# Fitting a minibinder to a charged patch on catechol 2,3-dioxygenase

This site poses a mixed chemical problem: acidic side chains and an arginine lie among small hydrophobic patches, much of it on loops. A binder has to cover the nonpolar parts without stranding charges that water already solvates well. The target was catechol 2,3-dioxygenase from an unclassified Candidatus Kentron, and the binder was a helical protein of 94 residues. Every structure and binding outcome here came from computational prediction, not measurement.

Target sequence: MSTRPRFEFLHSGISVTDIERTLDWYTRHFGFKVMRQFEKEELEIKGAVLELDGFTLEVLAPFEPKVREKTQGPLSHHLRNTGTNHLALATDDIVECFERFQREGIEIVSPLLDGRLFFCKDPDQTLIEIKQK

Starting binder: SERREEAEELVEAAEVLRDRIEEMEEEGADEEEIEKVKNKFYLSMARLHRLFREAKKEGDYELAIDILEAMKEVAPGYQMRKYIEEDLEDVRAQ

In silico complex, binder last:
Amino acid sequence: MSTRPRFEFLHSGISVTDIERTLDWYTRHFGFKVMRQFEKEELEIKGAVLELDGFTLEVLAPFEPKVREKTQGPLSHHLRNTGTNHLALATDDIVECFERFQREGIEIVSPLLDGRLFFCKDPDQTLIEIKQK
Amino acid sequence: SERREEAEELVEAAEVLRDRIEEMEEEGADEEEIEKVKNKFYLSMARLHRLFREAKKEGDYELAIDILEAMKEVAPGYQMRKYIEEDLEDVRAQ
């Protein structure tokens, strides 16, 4: 038998245009906690680490972000973007979540599919799946 | 009970919405208008499922089963009915 290095998942990362806006957005809408902020001038970025229930999200804000073209149309168009396509979060009350997000003006890009999930977007077009636990 | 009455009202609303969607599709109605009605239908089904979860959590398995069976009668497609059948199997094992 061969032995191989073991791995543990640590975090996923997103790139954003405005770090303060992103931190406020994820804190207000999902309850992430800001664990730390940093800057790495040699990489020309600001960064932050957010946490929710043991899940870690790394936020990077390049000094000169490359803004991608806005995706429009049905969910199928948004799912065609290659790379890390979306984050997924589970909620204990998807009905309340869906209605609250509508009232708060969050960009919702799908209906409440099968009554169990929907997709929305953060301010920089990161696609987020919200699913009933 | 209050939960049963709410479930019955949601089932009736879902039935009306399902039938309206079918009519709109047959008539070739505007896709945007059809999507508005579909969203109301899905929300009704999600609210029914929430009542099911509440009934199950409280041990009211008769009501939980009744809600799921009513949802199954209204469900328009295979995938939604399959999810409902899985929930029925789980709650009936209680």

Each variant was built on the running best and compared with it. Mutations always refer to the binder.

## The binder's loop and the two helices beside it

The variant with asparagine in place of Met80 should, by prediction, bind less tightly than the starting design. This loop methionine had rested against the target's Asp114, and asparagine offered a hydrogen bond instead. Such a bond must compete with water, so perhaps it did not repay the lost packing in this setting.

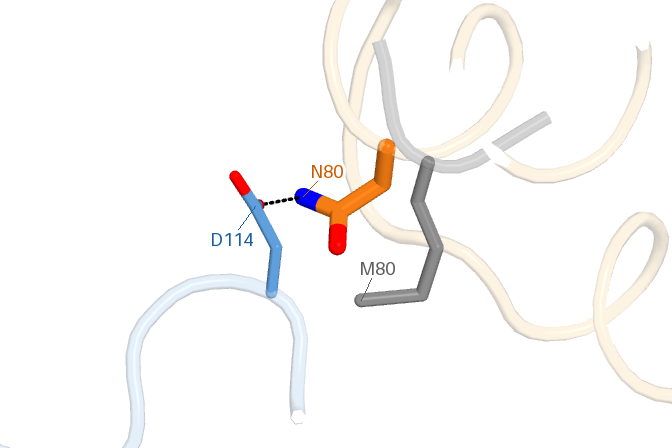
Asparagine in place of Met80 beside the target's Asp114, with the old side chain gray, the new one orange and target residues blue. The close-ups each come from a single predicted structure, whose polar contacts are dashed; the text follows the consensus of the predictions, so the two can differ.

With tryptophan in place of Leu43, glutamine in place of Arg50 and aspartate in place of Tyr83, the binder was expected to bind far less tightly. No reliable complex emerged. On helix 2, Leu43 had grazed the target's Val95, Glu99 and Leu112, while Arg50 had formed a salt bridge with Asp93 and leaned on Val95. Tyr83, on helix 4, had covered the target's Arg116. Added bulk, a lost charge or a lost ring could each have been responsible.

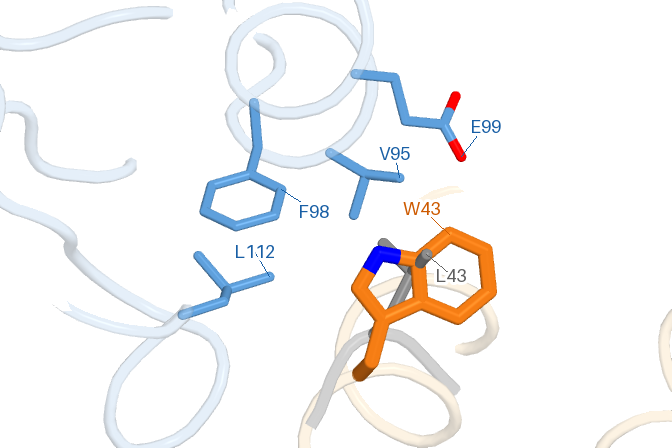
Tryptophan in place of Leu43, with the target's Val95, Phe98, Glu99 and Leu112.

I'd call histidine in place of Arg50 a heavy loser for predicted binding. The model could not place this binder with confidence. Histidine is shorter than arginine and mostly uncharged, so it probably could not both pair with the target's Asp93 and cover Val95.

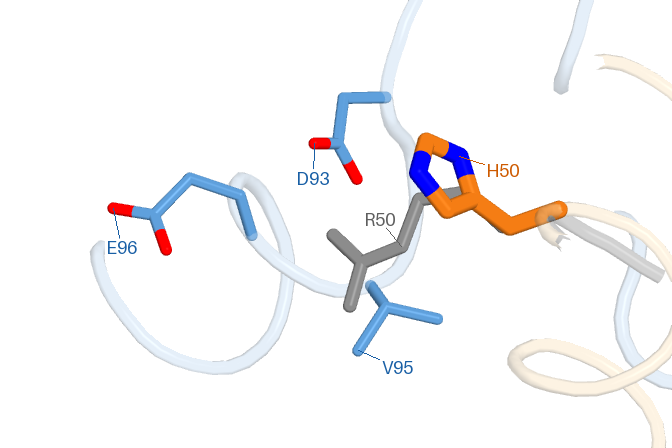
Histidine in place of Arg50, with the target's Asp93, Val95 and Glu96.

Once tyrosine was put in place of Glu35, isoleucine in place of Tyr42 and glutamate in place of His49, the modelled grip was far looser than the running best's. There was no trustworthy pose to inspect. Along helix 2, Glu35 had only brushed the target's Pro111, Tyr42 had lain on Leu112 and Asp114, and His49 had touched and hydrogen bonded to Arg116. Losing either ring might have hurt, but the mutations could not be separated.

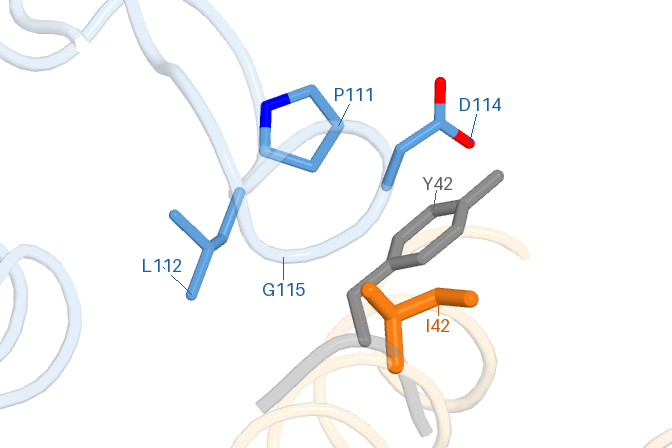
Isoleucine in place of Tyr42, with the target's Pro111, Leu112, Asp114 and Gly115.

The variant with arginine in place of Met80 should bind far less tightly, according to the model. Methionine's contact with the target's Asp114 gave way to no dependable binding mode at all. Arginine beside aspartate sounds attractive, but a salt bridge needs suitable geometry, which this loop may not have offered.

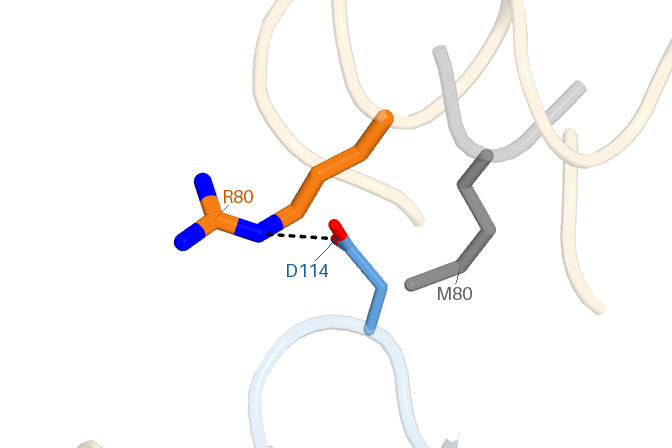
Arginine in place of Met80, near the target's Asp114.

## Helix 2 along the target's polar residues

With tyrosine in place of His49, the binder was expected to bind much less tightly. Histidine had hydrogen bonded to the target's Arg116, whereas the tyrosine variant found no convincing position. The longer ring may have been hard to accommodate there.

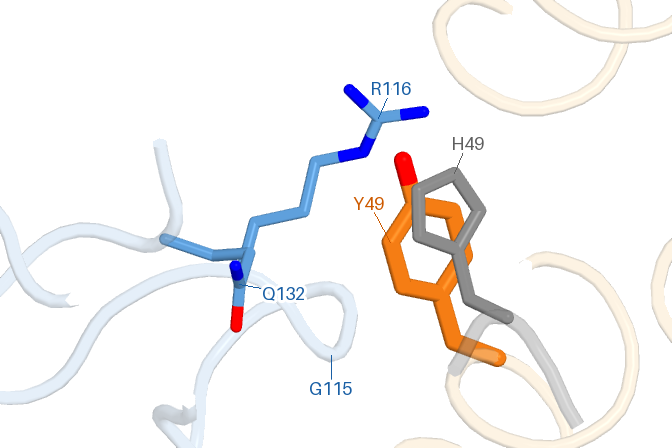
Tyrosine in place of His49, with the target's Gly115, Arg116 and Gln132.

I'd call the combination of lysine in place of Arg47, methionine in place of Arg50 and asparagine in place of Arg53 a big loser in the prediction. These helix 2 arginines had bridged to the target's Glu99 and Asp93 and hydrogen bonded to Gln132, respectively. The variant gave up two positive charges and shortened the third, and its docking became uncertain. No single mutation could be blamed.

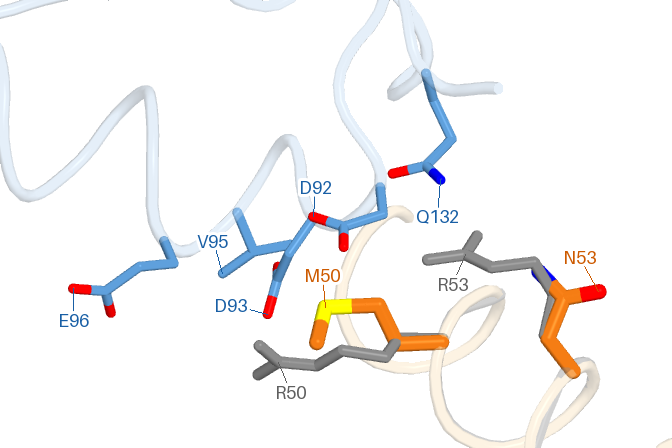
Methionine in place of Arg50 and asparagine in place of Arg53, laid onto the earlier design's pose, with the target's Asp92, Asp93, Val95, Glu96 and Gln132.

Once glycine stood in place of Arg47, the computed grip was far looser than the running best's. Arginine had lain across the target's Val95 and paired with Glu99. Glycine can do neither and also tends to destabilize helices, which may explain why no credible complex formed.

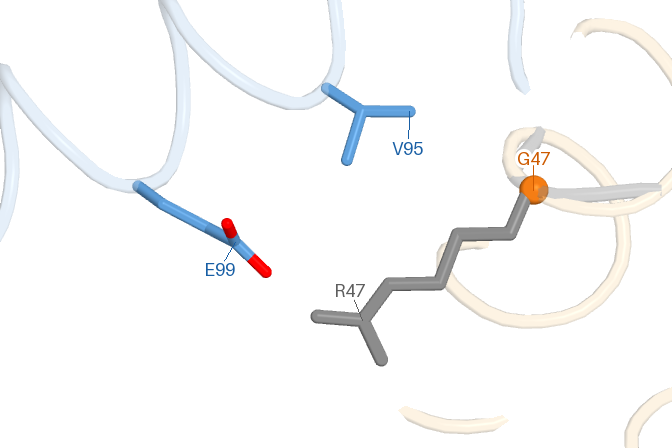
Glycine in place of Arg47, laid onto the earlier design's pose, with the target's Val95 and Glu99.

## The surface around the target's Asp114 and Gly115

The variant with valine in place of Met45 should, on prediction, bind more tightly than the running best. Methionine had made no consistent contact from this helix 2 position. Valine lightly touched the target's Asp114 and Gly115, while the binder's His49 stopped packing against Arg116. Those small changes hardly explain the gain, though a compact side chain may have let the helix settle against the glycine. This variant became the running best.

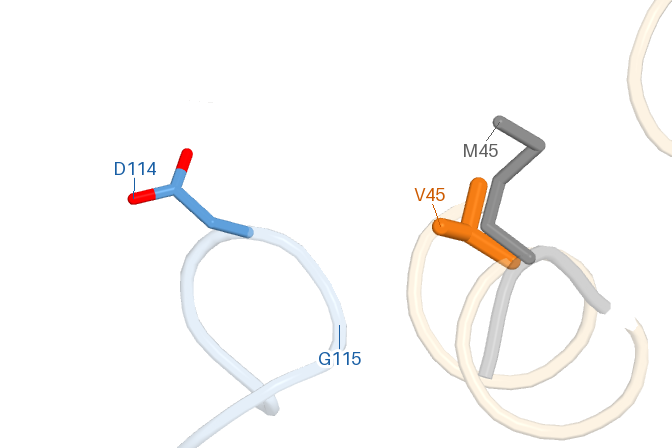
Valine in place of Met45, with the target's Asp114 and Gly115.

With lysine in place of Arg50, methionine in place of Gln79 and asparagine in place of Met80, the binder was expected to bind far more tightly. Lys50 kept the salt bridge to the target's Asp93 and lay against both Asp93 and Val95. In the binder's loop, Met79 pressed on Asp114, which glutamine had only skimmed, and Asn80 hydrogen bonded to Asp114 through its own backbone. The binder's Tyr83 traded packing on Asp114 for a hydrogen bond to that residue's backbone, and its Asp87 lost a salt bridge to the target's Arg116.

Asn80 had been unfavorable alone, so its surroundings evidently mattered. Perhaps Met79 now supplied the packing that Met80 once had, although this variant could not apportion credit. All three mutations were carried forward.

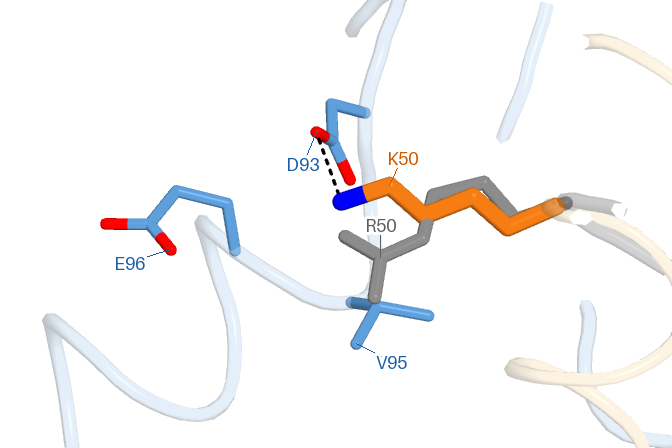
Lysine in place of Arg50, with the target's Asp93, Val95 and Glu96.

## The end of helix 2 and the supporting helices

I'd call arginine in place of Glu22, asparagine in place of His49 and glutamine in place of Glu54, taken together, a loser for predicted binding. Positions 22, on helix 1, and 54, on helix 2, had no lasting target contact before or after. His49 had by now only grazed the target's Gln132, and asparagine grazed Gln132 and Arg116. Elsewhere, the binder's Lys50 left Val95 and Tyr83 lost its hydrogen bond, suggesting a shifted fit of unclear origin.

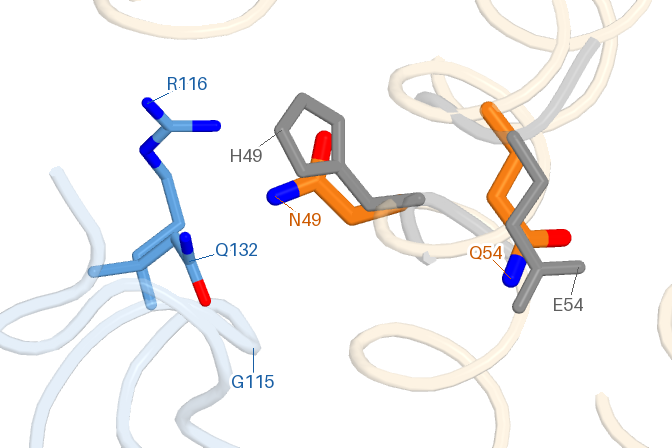
Asparagine in place of His49 and glutamine in place of Glu54, with the target's Gly115, Arg116 and Gln132.

Once glutamate was in place of Arg53, the predicted grip was looser than the running best's. Arginine had lain against the target's Gln132 and hydrogen bonded to it, while glutamate held on to nothing, possibly repelled by the nearby Asp92 and Asp93. The binder's Asn39, Tyr42 and Leu43 gained contacts, but Val45 and Lys50 lost packing, as though the helix had tipped.

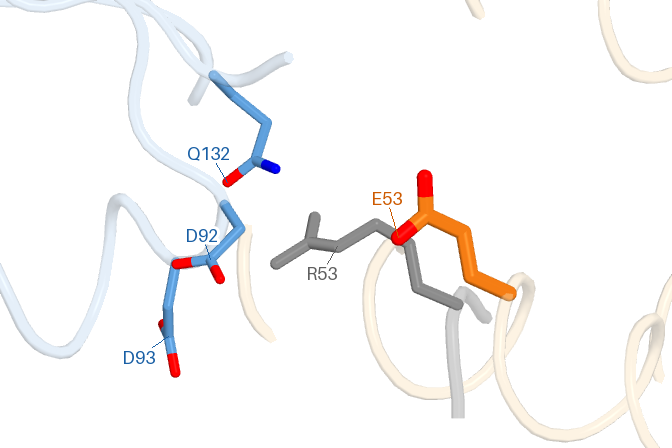
Glutamate in place of Arg53, with the target's Asp92, Asp93 and Gln132.

The variant with glutamate in place of Met71 should bind far less tightly in the model. Neither residue engaged the target from this helix 3 position. Even so, the binder's Tyr42 came off the target's Leu112, Leu113 and Asp114, while the bridge from Asp87 to the target's Arg116 returned. I suspect the methionine supported the helical bundle and a charge disturbed it.

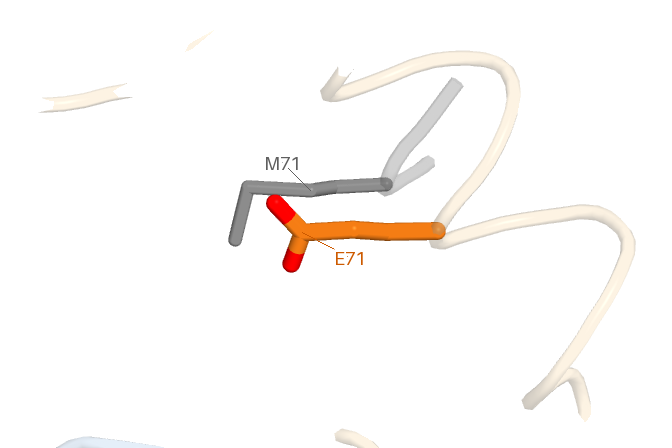
Glutamate in place of Met71, with no target residue close enough to be drawn.

## The face over the target's Pro111 to Gly115 loop

With aspartate in place of Glu35, methionine in place of Leu43 and tryptophan in place of Met79, the binder was expected to bind much less tightly. Position 35 lost its faint touch on the target's Pro111. Met43 sat more firmly than leucine on Phe98, Glu99 and Leu112, and Trp79 still met Asp114. The binder's His49 and Asp87 regained polar contacts with Arg116, but Val45 left Gly115 and Tyr83 lost its hydrogen bond. Either new hydrophobic side chain might have propped the binder away from the loop.

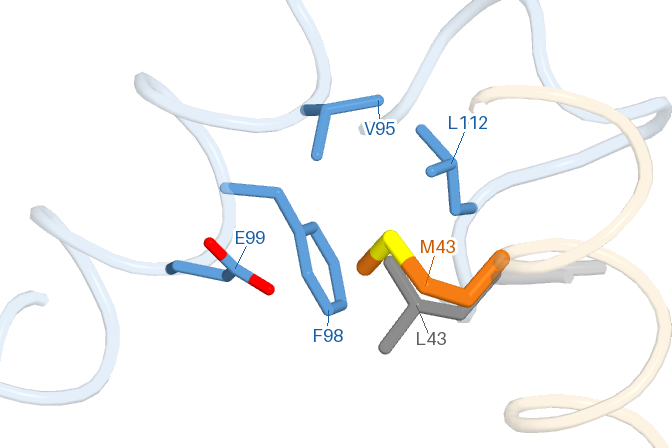
Methionine in place of Leu43, with the target's Val95, Phe98, Glu99 and Leu112.

I'd call arginine in place of Tyr42 a major loser for computed binding. The ring had spanned the target's Leu112, Leu113 and Asp114, whereas arginine lay on Pro111 and Leu112. The binder's His49 and Asp87 again engaged Arg116, while Val45 lost Gly115 and Tyr83 swapped its hydrogen bond for simple packing. A broad aromatic face seemed to seat this loop better than a flexible cation.

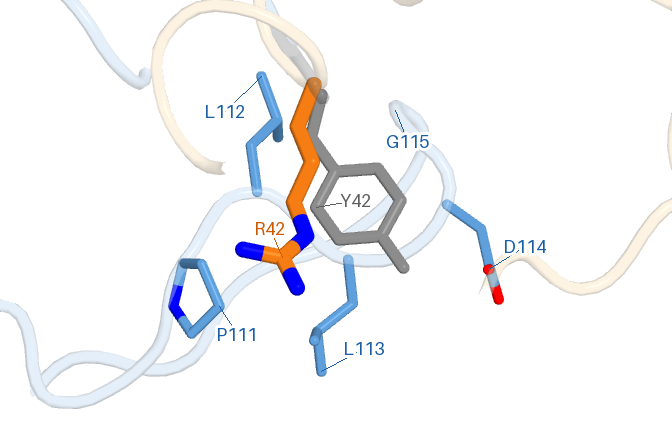
Arginine in place of Tyr42, with the target's Pro111, Leu112, Leu113, Asp114 and Gly115.

Once alanine was in place of Asn39, the modelled grip was tighter than the running best's. Asparagine had pressed against the target's Pro111, and alanine only just reached it, so added contact was not the reason. Alanine may have steadied helix 2, or spared a polar amide from sitting against proline. This variant became the running best.

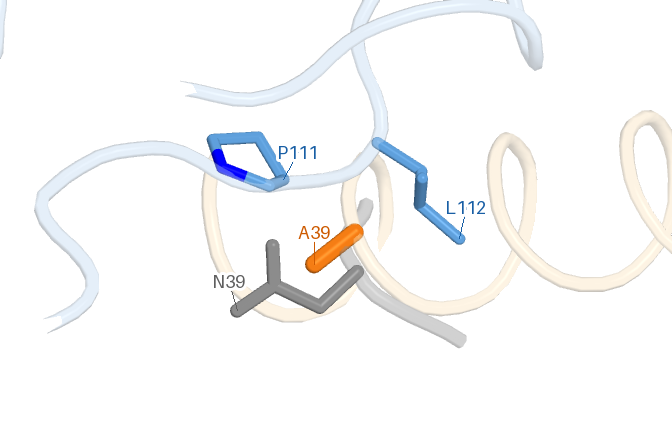
Alanine in place of Asn39, with the target's Pro111 and Leu112.

The variant with methionine in place of Asn80 should, by prediction, bind far less tightly. Methionine still touched the target's Asp114, but the hydrogen bond from the binder's backbone disappeared, along with Met79's packing and Tyr83's hydrogen bond. Tyr42 also left the target's Leu113, and new contacts from Ala46 and Asp87 did not compensate. This reversion isolated Asn80 as important in this background, perhaps because it shaped the loop so that its neighbors could engage.

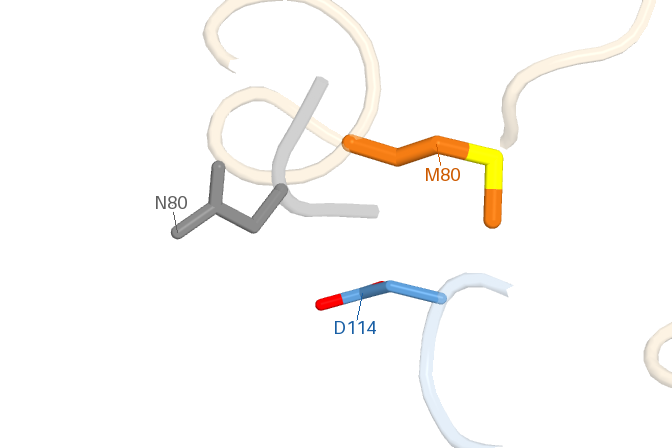
Methionine in place of Asn80, beside the target's Asp114.

With histidine in place of Tyr42, serine in place of Val45 and tryptophan in place of Ala46, the binder was expected to bind far less tightly. The model gave no secure placement. Tyr42 had covered the target's Pro111 through Asp114, and Val45 and Ala46 had both sat against Gly115. Tryptophan in so close a fit is an obvious suspect, but it was never tested alone.

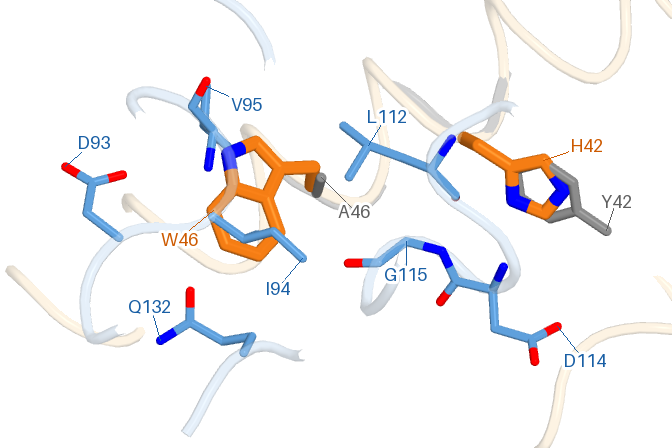
Tryptophan in place of Ala46 and histidine in place of Tyr42, laid onto the earlier design's pose, with the target's Asp93, Val95, Leu112, Asp114 and Gly115.

## What this target wants from a binder

The best design overall carried Ala39, Val45, Lys50, Met79 and Asn80. It was predicted to bind far better than the start, with a confidently modelled interface.

Final binder: SERREEAEELVEAAEVLRDRIEEMEEEGADEEEIEKVKAKFYLSVARLHKLFREAKKEGDYELAIDILEAMKEVAPGYMNRKYIEEDLEDVRAQ

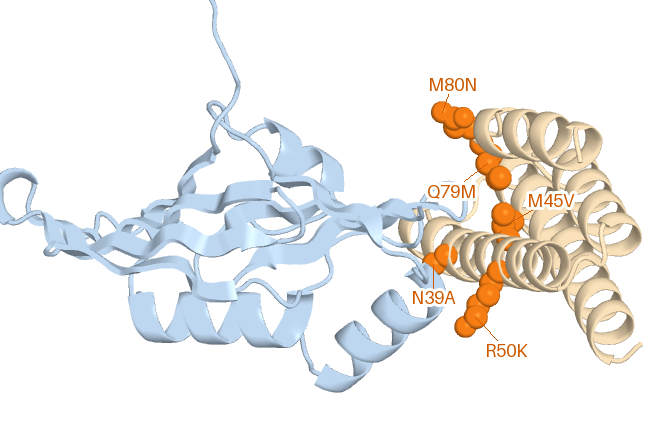
The whole final complex, with the target pale blue, the binder pale orange and side chains that differ from the start as orange spheres.

The predictions favored a close fit over the target's Pro111 to Gly115 loop: an aromatic tyrosine at binder position 42, compact residues at 45 and 46 against Gly115, and alanine at 39. Around the target's Asp114, they favored Met79 and Asn80 together, with Tyr83 hydrogen bonding to the target's backbone and resting on Arg116.

Along helix 2, they favored long, positive side chains: Arg47 for the target's Glu99 and Lys50 for Asp93, both also covering Val95, and Arg53 for Gln132.

They disfavored removing or reversing those charges, arginine at binder position 42 or 80, tyrosine at 49, and glutamate at 71, away from the interface. Extra polar contacts with the target's Arg116 were a poor guide, since they repeatedly appeared in variants that lost contacts with the target's loop and were predicted to bind far worse.